A binder for this site on a bacterial DUF4160 domain-containing protein faces mixed chemistry: acidic and neutral polar side chains lie among small hydrophobic patches, spread over helices, strands and loops. All structures and outcomes described here are computed predictions, and none has been tested in the laboratory.

Target sequence: MPNLFSVSGYLIYFWSNENNEPIHVHVSKGRPTKHATKFWLTSDHGCILATNGSKISNHDINKLSDVISAQYEYICEKWKLYFDTEKIKFYL

Starting nanobody (VHH) sequence: QVQLQESGGGLVQPGGSLRLSCAASGFTFSDHVMYWVRQAPEKGLEWVSTITPGDGSAYYKDSVKGRFTVSRDNAKNTLYLQMNSLKPEDAAQYYCAKARPFNYDGGGPQRRPLYRGQGTQVTVSS

Predicted complex (target, then binder):
């Protein structure tokens, strides 16, 4: 499980067995789970909240969206390296 | 109230240059990721460039990389796009943009909408 970074006590990561899925990250406060809050990265250099399994407040969801968007290229680089791909599939 | 106002568009010949400006107000400009997006006829909104807060790292759509330069002046709350070596395919209405806050309601995936200004037209003709 690649950990990408932490912000304000939240852990941002993706799971190692998601190689055919559109690029995304999970966000949790505490132990990572498969049902944690999930963001899709979008082809227009942004992100979309997919699910909020970690029940993060709307205030922090918007703050996390800003941070994920600022780290967009780093996340894409890590995803390509981890899944050994030059092509990223985007949900949108 | 978030307000963005683009300027600096115009008519240029292929190979020409333009510098776009975006005056921003109603938010802490220096804390936010800013975007340039464009819309040509019969096309949807197309991402052009991103500039991050803090160190001002800049990212570009492949087709404009090396020709366009995004920058920001946090003291003046202003975003810029320097466009060099313009091509006919760069002709579009250009907007600066910022993601707007959104209340997630527990439904399916939801995109945060963008604040953007009125846009400024860039026309490239021989």
């Amino acid at each position: 499980m690649p950990n990408l970074f932490s912000v304000s006590g939240y852990l941002i990561y993706f799971w190692s067995n998601e190689n055919n899925e559109p690029i995304h990250v999970h966000v949790s406060k505490g132990r990572p789970t498969k049902h944690a809050t999930k963001f899709w990265l979008t082809s227009d250099h942004g992100c979309i909240l997919a699910t909020n399994g970690s029940k993060i407040s709307n205030h922090d969801i918007n703050k996390l969206s800003d941070v994920i968007s600022a780290q967009y290229e780093y996340i894409c680089e890590k995803w390509k390296l981890y899944f050994d791909t030059e092509k990223i599939k985007f949900y949108l | 109230q978030v307000q963005l106002q683009e300027s600096g568009g115009g008519l240029v010949q292929p190979g020409g240059s333009l510098r776009l400006s975006c005056a921003a107000s109603g938010f802490t400009f220096s804390d936010h990721v800013m975007y340039w997006v464009r819309q040509a006829p019969e096309k949807g909104l197309e991402w052009v460039s991103t500039i991050t807060p803090g160190d001002g790292s800049a990212y570009y759509k492949d087709s404009v990389k090396g020709r366009f330069t995004v920058s920001r002046d946090n003291a003046k709350n202003t975003l810029y796009l320097q466009m060099n070596s313009l091509k006919p395919e760069d002709a579009a209405q250009y907007y600066c943009a910022k993601a707007r806050p959104f209340n997630y309601d527990g439904g399916g995936p939801q995109r945060r909408p963008l604040y953007r200004g009125q846009g400024t037209q860039v026309t490239v003709s021989s």

Residues are numbered sequentially along each chain, without an antibody scheme. In the starting model, the binder's CDR3 reaches the target's strand residues Ile48 to Ala50, helical residues from Asn58 to Asp66, and loop residue Asp44. CDR2 and framework Trp47 gather around target His45. Each step mutates the working design, initially this nanobody, and is kept only if predicted binding strengthens.

Step 1 combines T50V in CDR2 with P101Y and F102Y in CDR3, and predicted binding is much weaker. Binder Thr50 originally rests on and hydrogen-bonds to target His45, while Pro101 grazes target Asn62 and the Phe102 backbone bonds to it. The variant cannot be placed reliably. Losing the threonine hydroxyl or the proline's rigidity could be responsible, but the mutations are not separated.

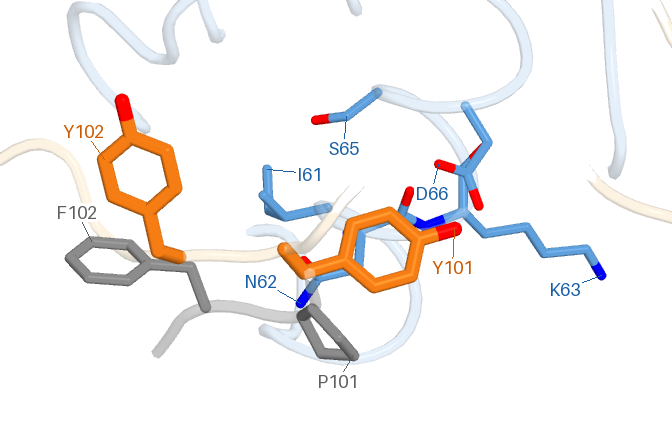
F102Y and P101Y are overlaid on the earlier pose near target Asn62, Ser65 and Asp66, with old side chains gray, new ones orange and target residues blue. Here and below, any dashes link polar atoms that lie close in one sampled model; the text counts only contacts that most of the models share.

Step 2, N103S in CDR3, leaves predicted binding about the same. Either side chain only brushes target Asn58, and new packing between binder Val33 and target Ser69 brings no evident benefit. The working design keeps Asn103.

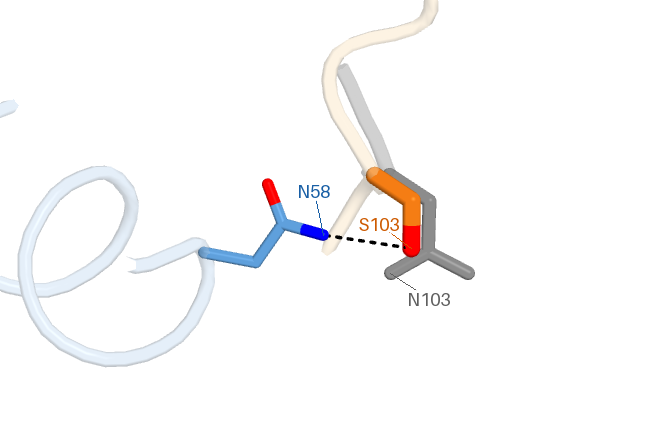
N103S is shown beside target Asn58.

With Y104N in CDR3, step 3 weakens predicted binding. The tyrosine lies against target Leu49 and Asn52, and its backbone hydrogen-bonds to target Asn58. The variant's pose is uncertain, but asparagine probably offers too little surface to replace the ring.

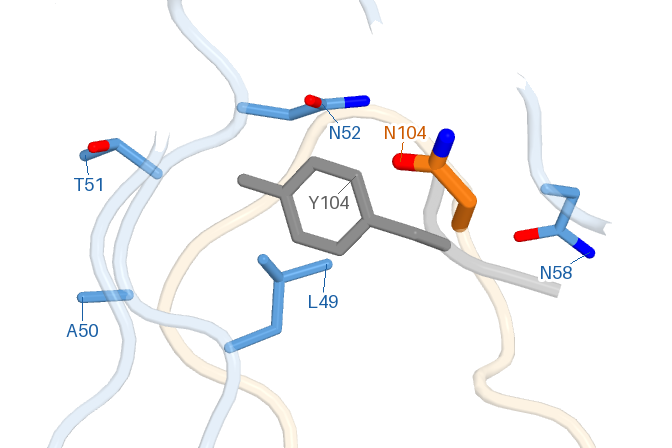
Y104N is shown with target Leu49, Asn52 and Asn58.

Step 4 introduces A99R in CDR3, and predicted binding is essentially unchanged. Alanine has no steady contact, whereas arginine forms a salt bridge with target Asp44, and binder Arg112 gains a hydrogen bond to target Ser65. Because that aspartate already pairs with binder Arg111, a second positive charge may add little. The mutation is not kept.

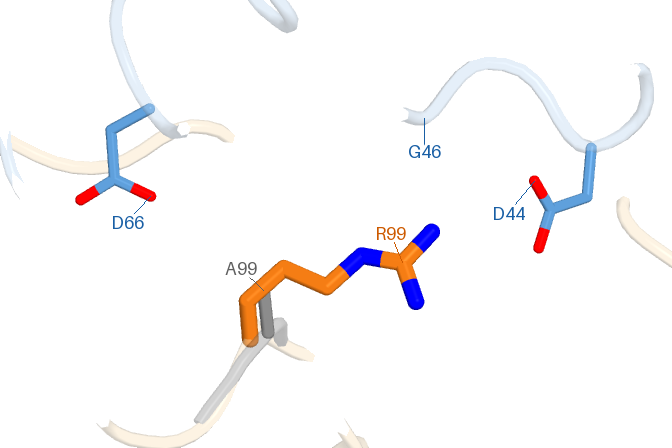
A99R appears with target Asp44, Gly46 and Asp66.

In step 5, R112L in CDR3 makes predicted binding much weaker. This arginine forms a salt bridge with target Asp66, hydrogen-bonds to both the backbone and side chain of target Asn62, and lies against target Ser65. Leucine can supply none of the polar interactions, which likely explains why no dependable pose emerges.

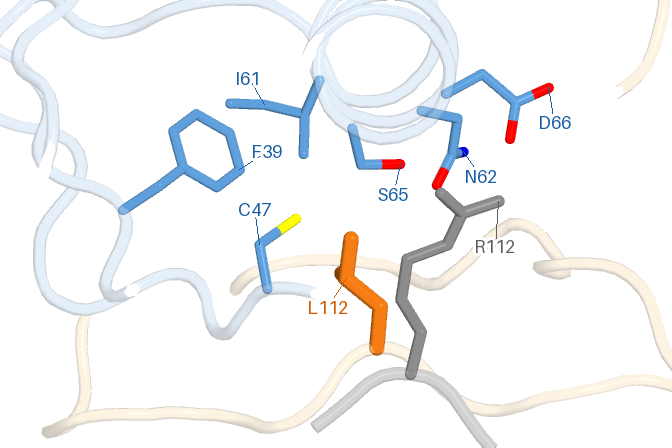
R112L is drawn among target residues including Asn62, Ser65 and Asp66.

Step 6 tests F102S, giving much weaker predicted binding and no reliable pose. The phenylalanine's steady contact is a backbone hydrogen bond to target Asn62, which serine could also make, so the contacts do not explain the loss. A bulky ring may help hold CDR3 in shape.

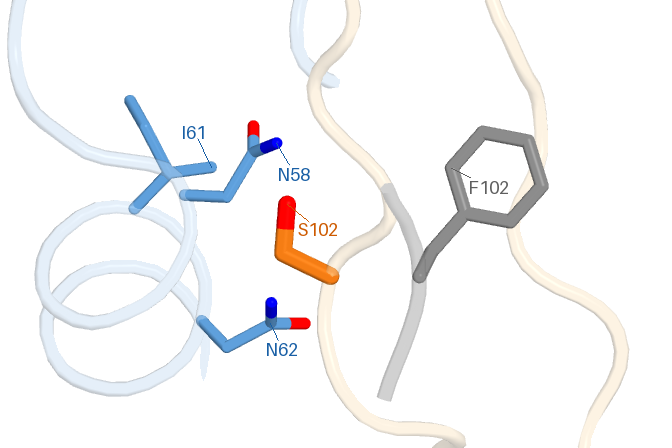
F102S is overlaid on the earlier pose beside target Asn58, Ile61 and Asn62.

After R111L in CDR3, step 7, predicted binding is far weaker. The arginine pairs with target Asp44 while resting against target Ile48, and the variant has no settled placement. Leucine might suit the isoleucine, but it cannot complement the acid, so the lost charge is a plausible cause.

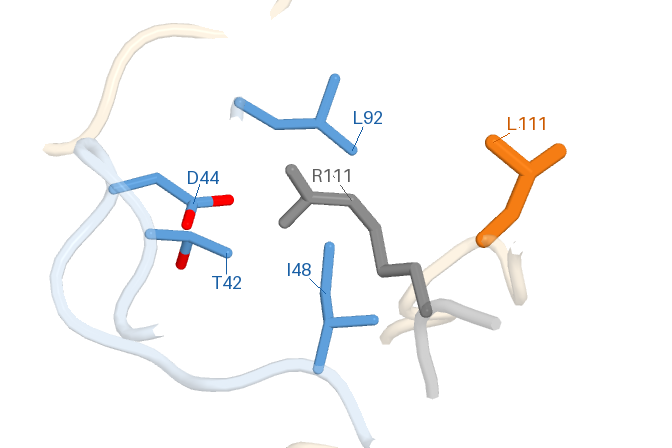
R111L is superimposed on the earlier pose near target Thr42, Asp44, Ile48 and Leu92.

Step 8 joins Y59L in CDR2 with P109L and R111G in CDR3, and predicted binding weakens sharply. Binder Tyr59 normally meets target His45 and Glu73, and binder Pro109 meets target Ala50 and Tyr91. No trustworthy pose remains. Removing the Arg111 salt bridge might suffice, given step 7, but each mutation's share is unknown.

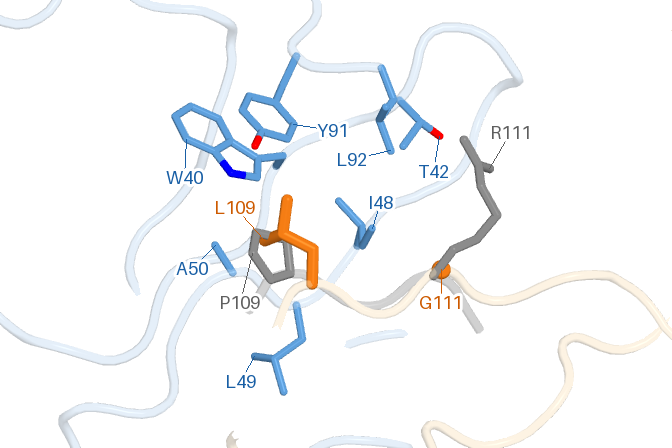
P109L and R111G are shown with target residues including Trp40, Asp44, Ile48 and Tyr91.

Y104D, in step 9, yields weaker predicted binding. The ring that covers target Leu49 and Asn52 is removed, and the new contacts cannot be determined. Neutral asparagine and charged aspartate both fall short here, suggesting that lost packing matters more than charge.

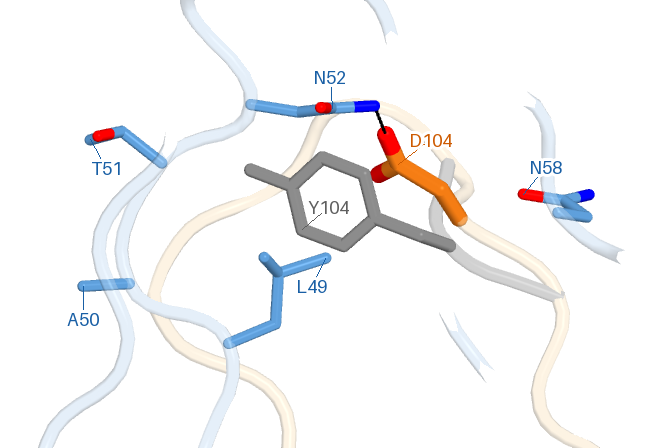
Y104D is drawn beside target Leu49, Asn52 and Asn58.

Step 10 makes D105Y in CDR3, and predicted binding is stronger. Neither residue touches the target steadily. Binder Val33 gains packing against target Ser69, but that also occurs in step 2 without benefit, so the contacts leave the gain unexplained. Removing a negative charge may help at a site bearing several acids, or the loop's preferred shape may shift. D105Y enters the working design.

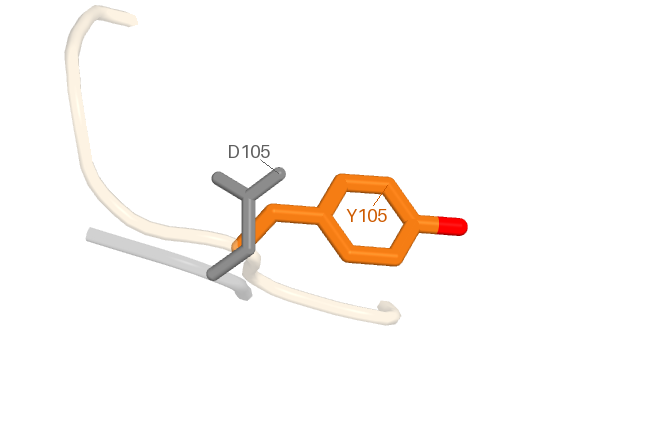
D105Y is shown with no target residue near enough to draw.

Step 11, V33T in CDR1, produces much weaker predicted binding. Valine sits against target Ser69 and Ala70, whereas the variant finds no reliable pose. Threonine is similar in size but exchanges a methyl group for a hydroxyl, which suggests that this spot prefers a nonpolar side chain.

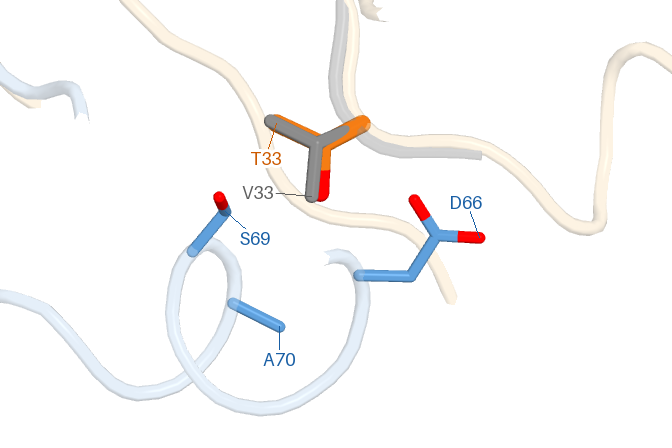
V33T is overlaid on the earlier pose near target Asp66, Ser69 and Ala70.

When step 12 places Q110S in CDR3, predicted binding becomes weaker. Glutamine makes a backbone-to-backbone hydrogen bond with target Leu49, while serine only skims target Ile48 and Leu49. Elsewhere, binder Val33 loses target Ser69, though binder Arg112 gains a bond to the backbone of target Asn62. The glutamine side chain may help align the main chain with the target strand.

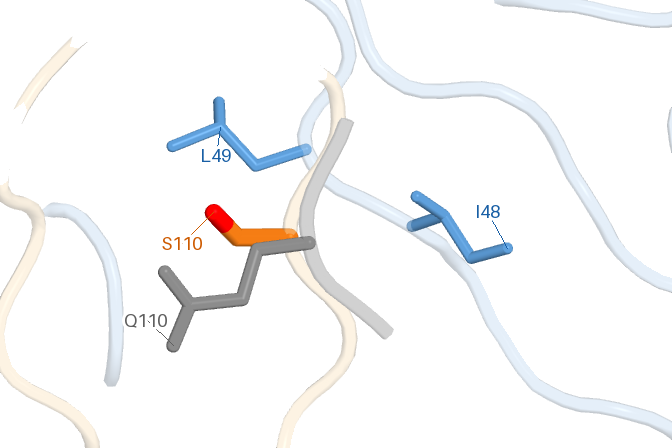
Q110S appears beside target Ile48 and Leu49.

Step 13 brings R100P into CDR3, with far weaker predicted binding. The arginine makes only glancing contact with target Asn62, too little to explain why the variant lacks a clear pose. Proline restricts the backbone and removes its amide hydrogen, so it may distort the loop.

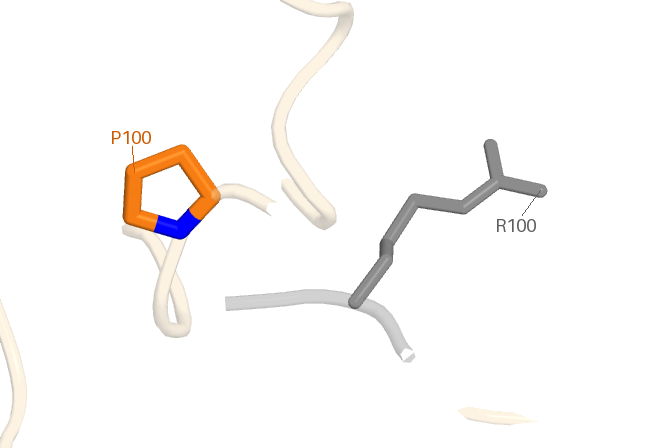
R100P is overlaid on the earlier pose, with no target residue close enough to draw.

For Y59H in step 14, predicted binding is much weaker. Tyrosine lies against target His45 and Glu73, and the histidine variant cannot be positioned with confidence. A smaller, more polar ring apparently does not reproduce that packing.

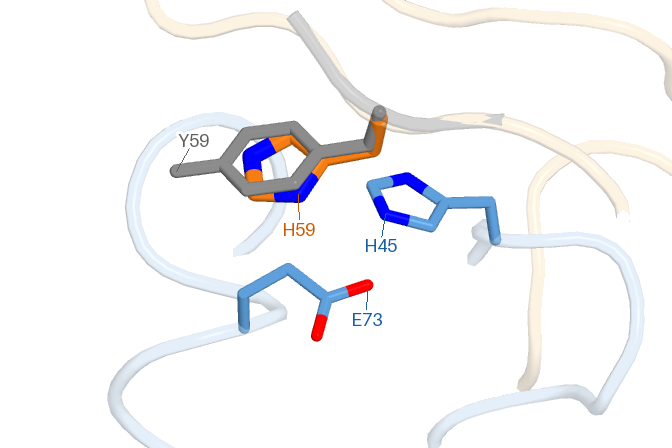
Y59H is superimposed on the earlier pose beside target His45 and Glu73.

Step 15, A99L, strengthens predicted binding. Where alanine makes no steady contact, leucine lightly touches target Ser65, Asp66 and Ser69. Binder Arg112 gains contacts with target Asn62 and Ser65, while binder Val33 and Tyr104 lose their packing on target Ser69 and Asn52, respectively. Since arginine at position 99 gives no gain, moderate nonpolar bulk may be what suits this space. The working design now carries A99L and D105Y.

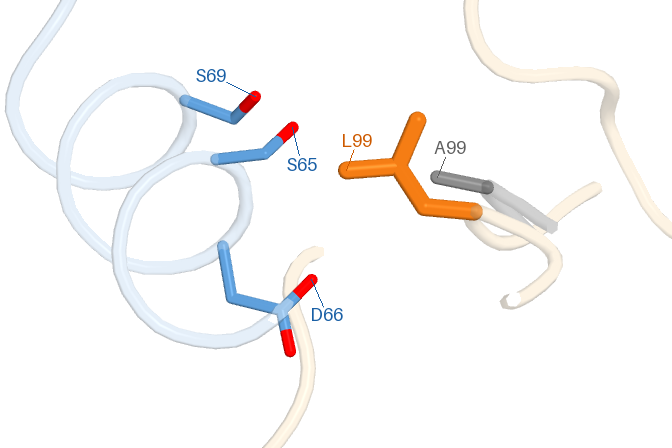
A99L is shown with target Ser65, Asp66 and Ser69.

Y59T follows in step 16 and leaves predicted binding much weaker. The ring that meets target His45 and Glu73 is gone, and the pose is unresolved. Together with the histidine result, this suggests that the position needs tyrosine's reach and broad surface.

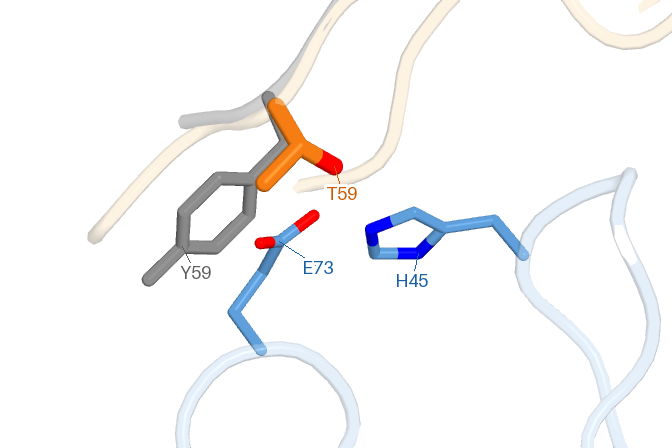
Y59T is overlaid on the earlier pose near target His45 and Glu73.

Step 17 combines F29V in CDR1, S57Y in CDR2 and F102Y in CDR3, and predicted binding is stronger. Binder positions 29 and 57 have no steady target contact before or after. The Phe102 backbone at this stage bonds to target Asn58 and Asn62, and Tyr102 retains only the latter bond, while binder Pro53 gains packing against target Ala70. These contacts do not clearly explain the gain, and no single mutation can be credited. All three are kept, and the tolerance of F102Y here hints that the loss in step 1 involves its companion mutations.

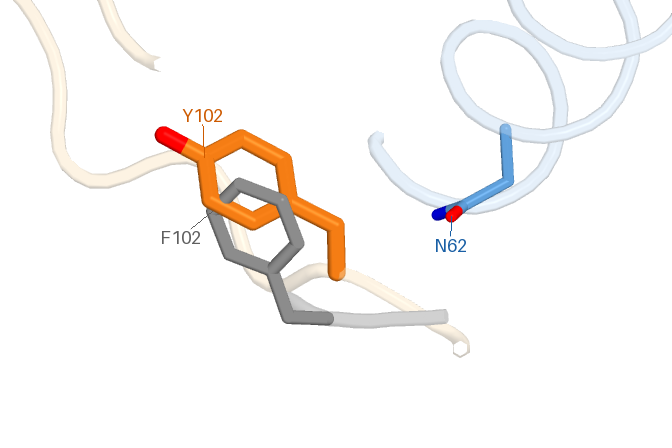
F102Y is shown beside target Asn62.

The best design overall carries F29V, S57Y, A99L, F102Y and D105Y. Its interface is modelled with confidence, and its predicted binding is much stronger than that of the starting nanobody.

Final sequence: QVQLQESGGGLVQPGGSLRLSCAASGFTVSDHVMYWVRQAPEKGLEWVSTITPGDGYAYYKDSVKGRFTVSRDNAKNTLYLQMNSLKPEDAAQYYCAKLRPYNYYGGGPQRRPLYRGQGTQVTVSS

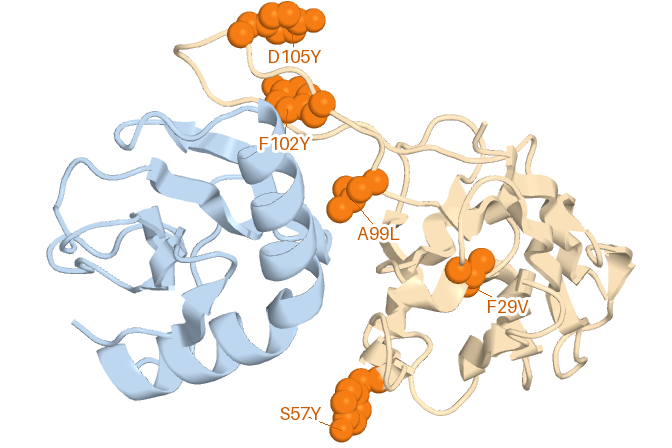
The whole final complex shows the target in pale blue and the binder in pale orange, with side chains that differ from the start as orange spheres.

Against this target, the predictions favor a binder with arginines at 111 and 112, the first paired with target Asp44 and the second with target Asp66, Asn62 and Ser65. They favor large rings at binder Tyr59, against target His45 and Glu73, and at binder Tyr104, against target Leu49. The binder also fares best with nonpolar valine at 33, an aromatic residue at 102 and glutamine at 110, whose backbone bonds to the target strand. Its Trp47, Thr50, Pro53 and Pro109 complete the modelled interface, although none is tested alone.

The predicted gains arise around this core, from leucine at 99, tyrosine in place of aspartate at 105, and F29V, S57Y and F102Y as a group. The predictions disfavor removing either salt-bridging arginine, shrinking the rings at 59, 102 or 104, shortening Gln110 to serine, adding a hydroxyl at 33, and placing proline at 100.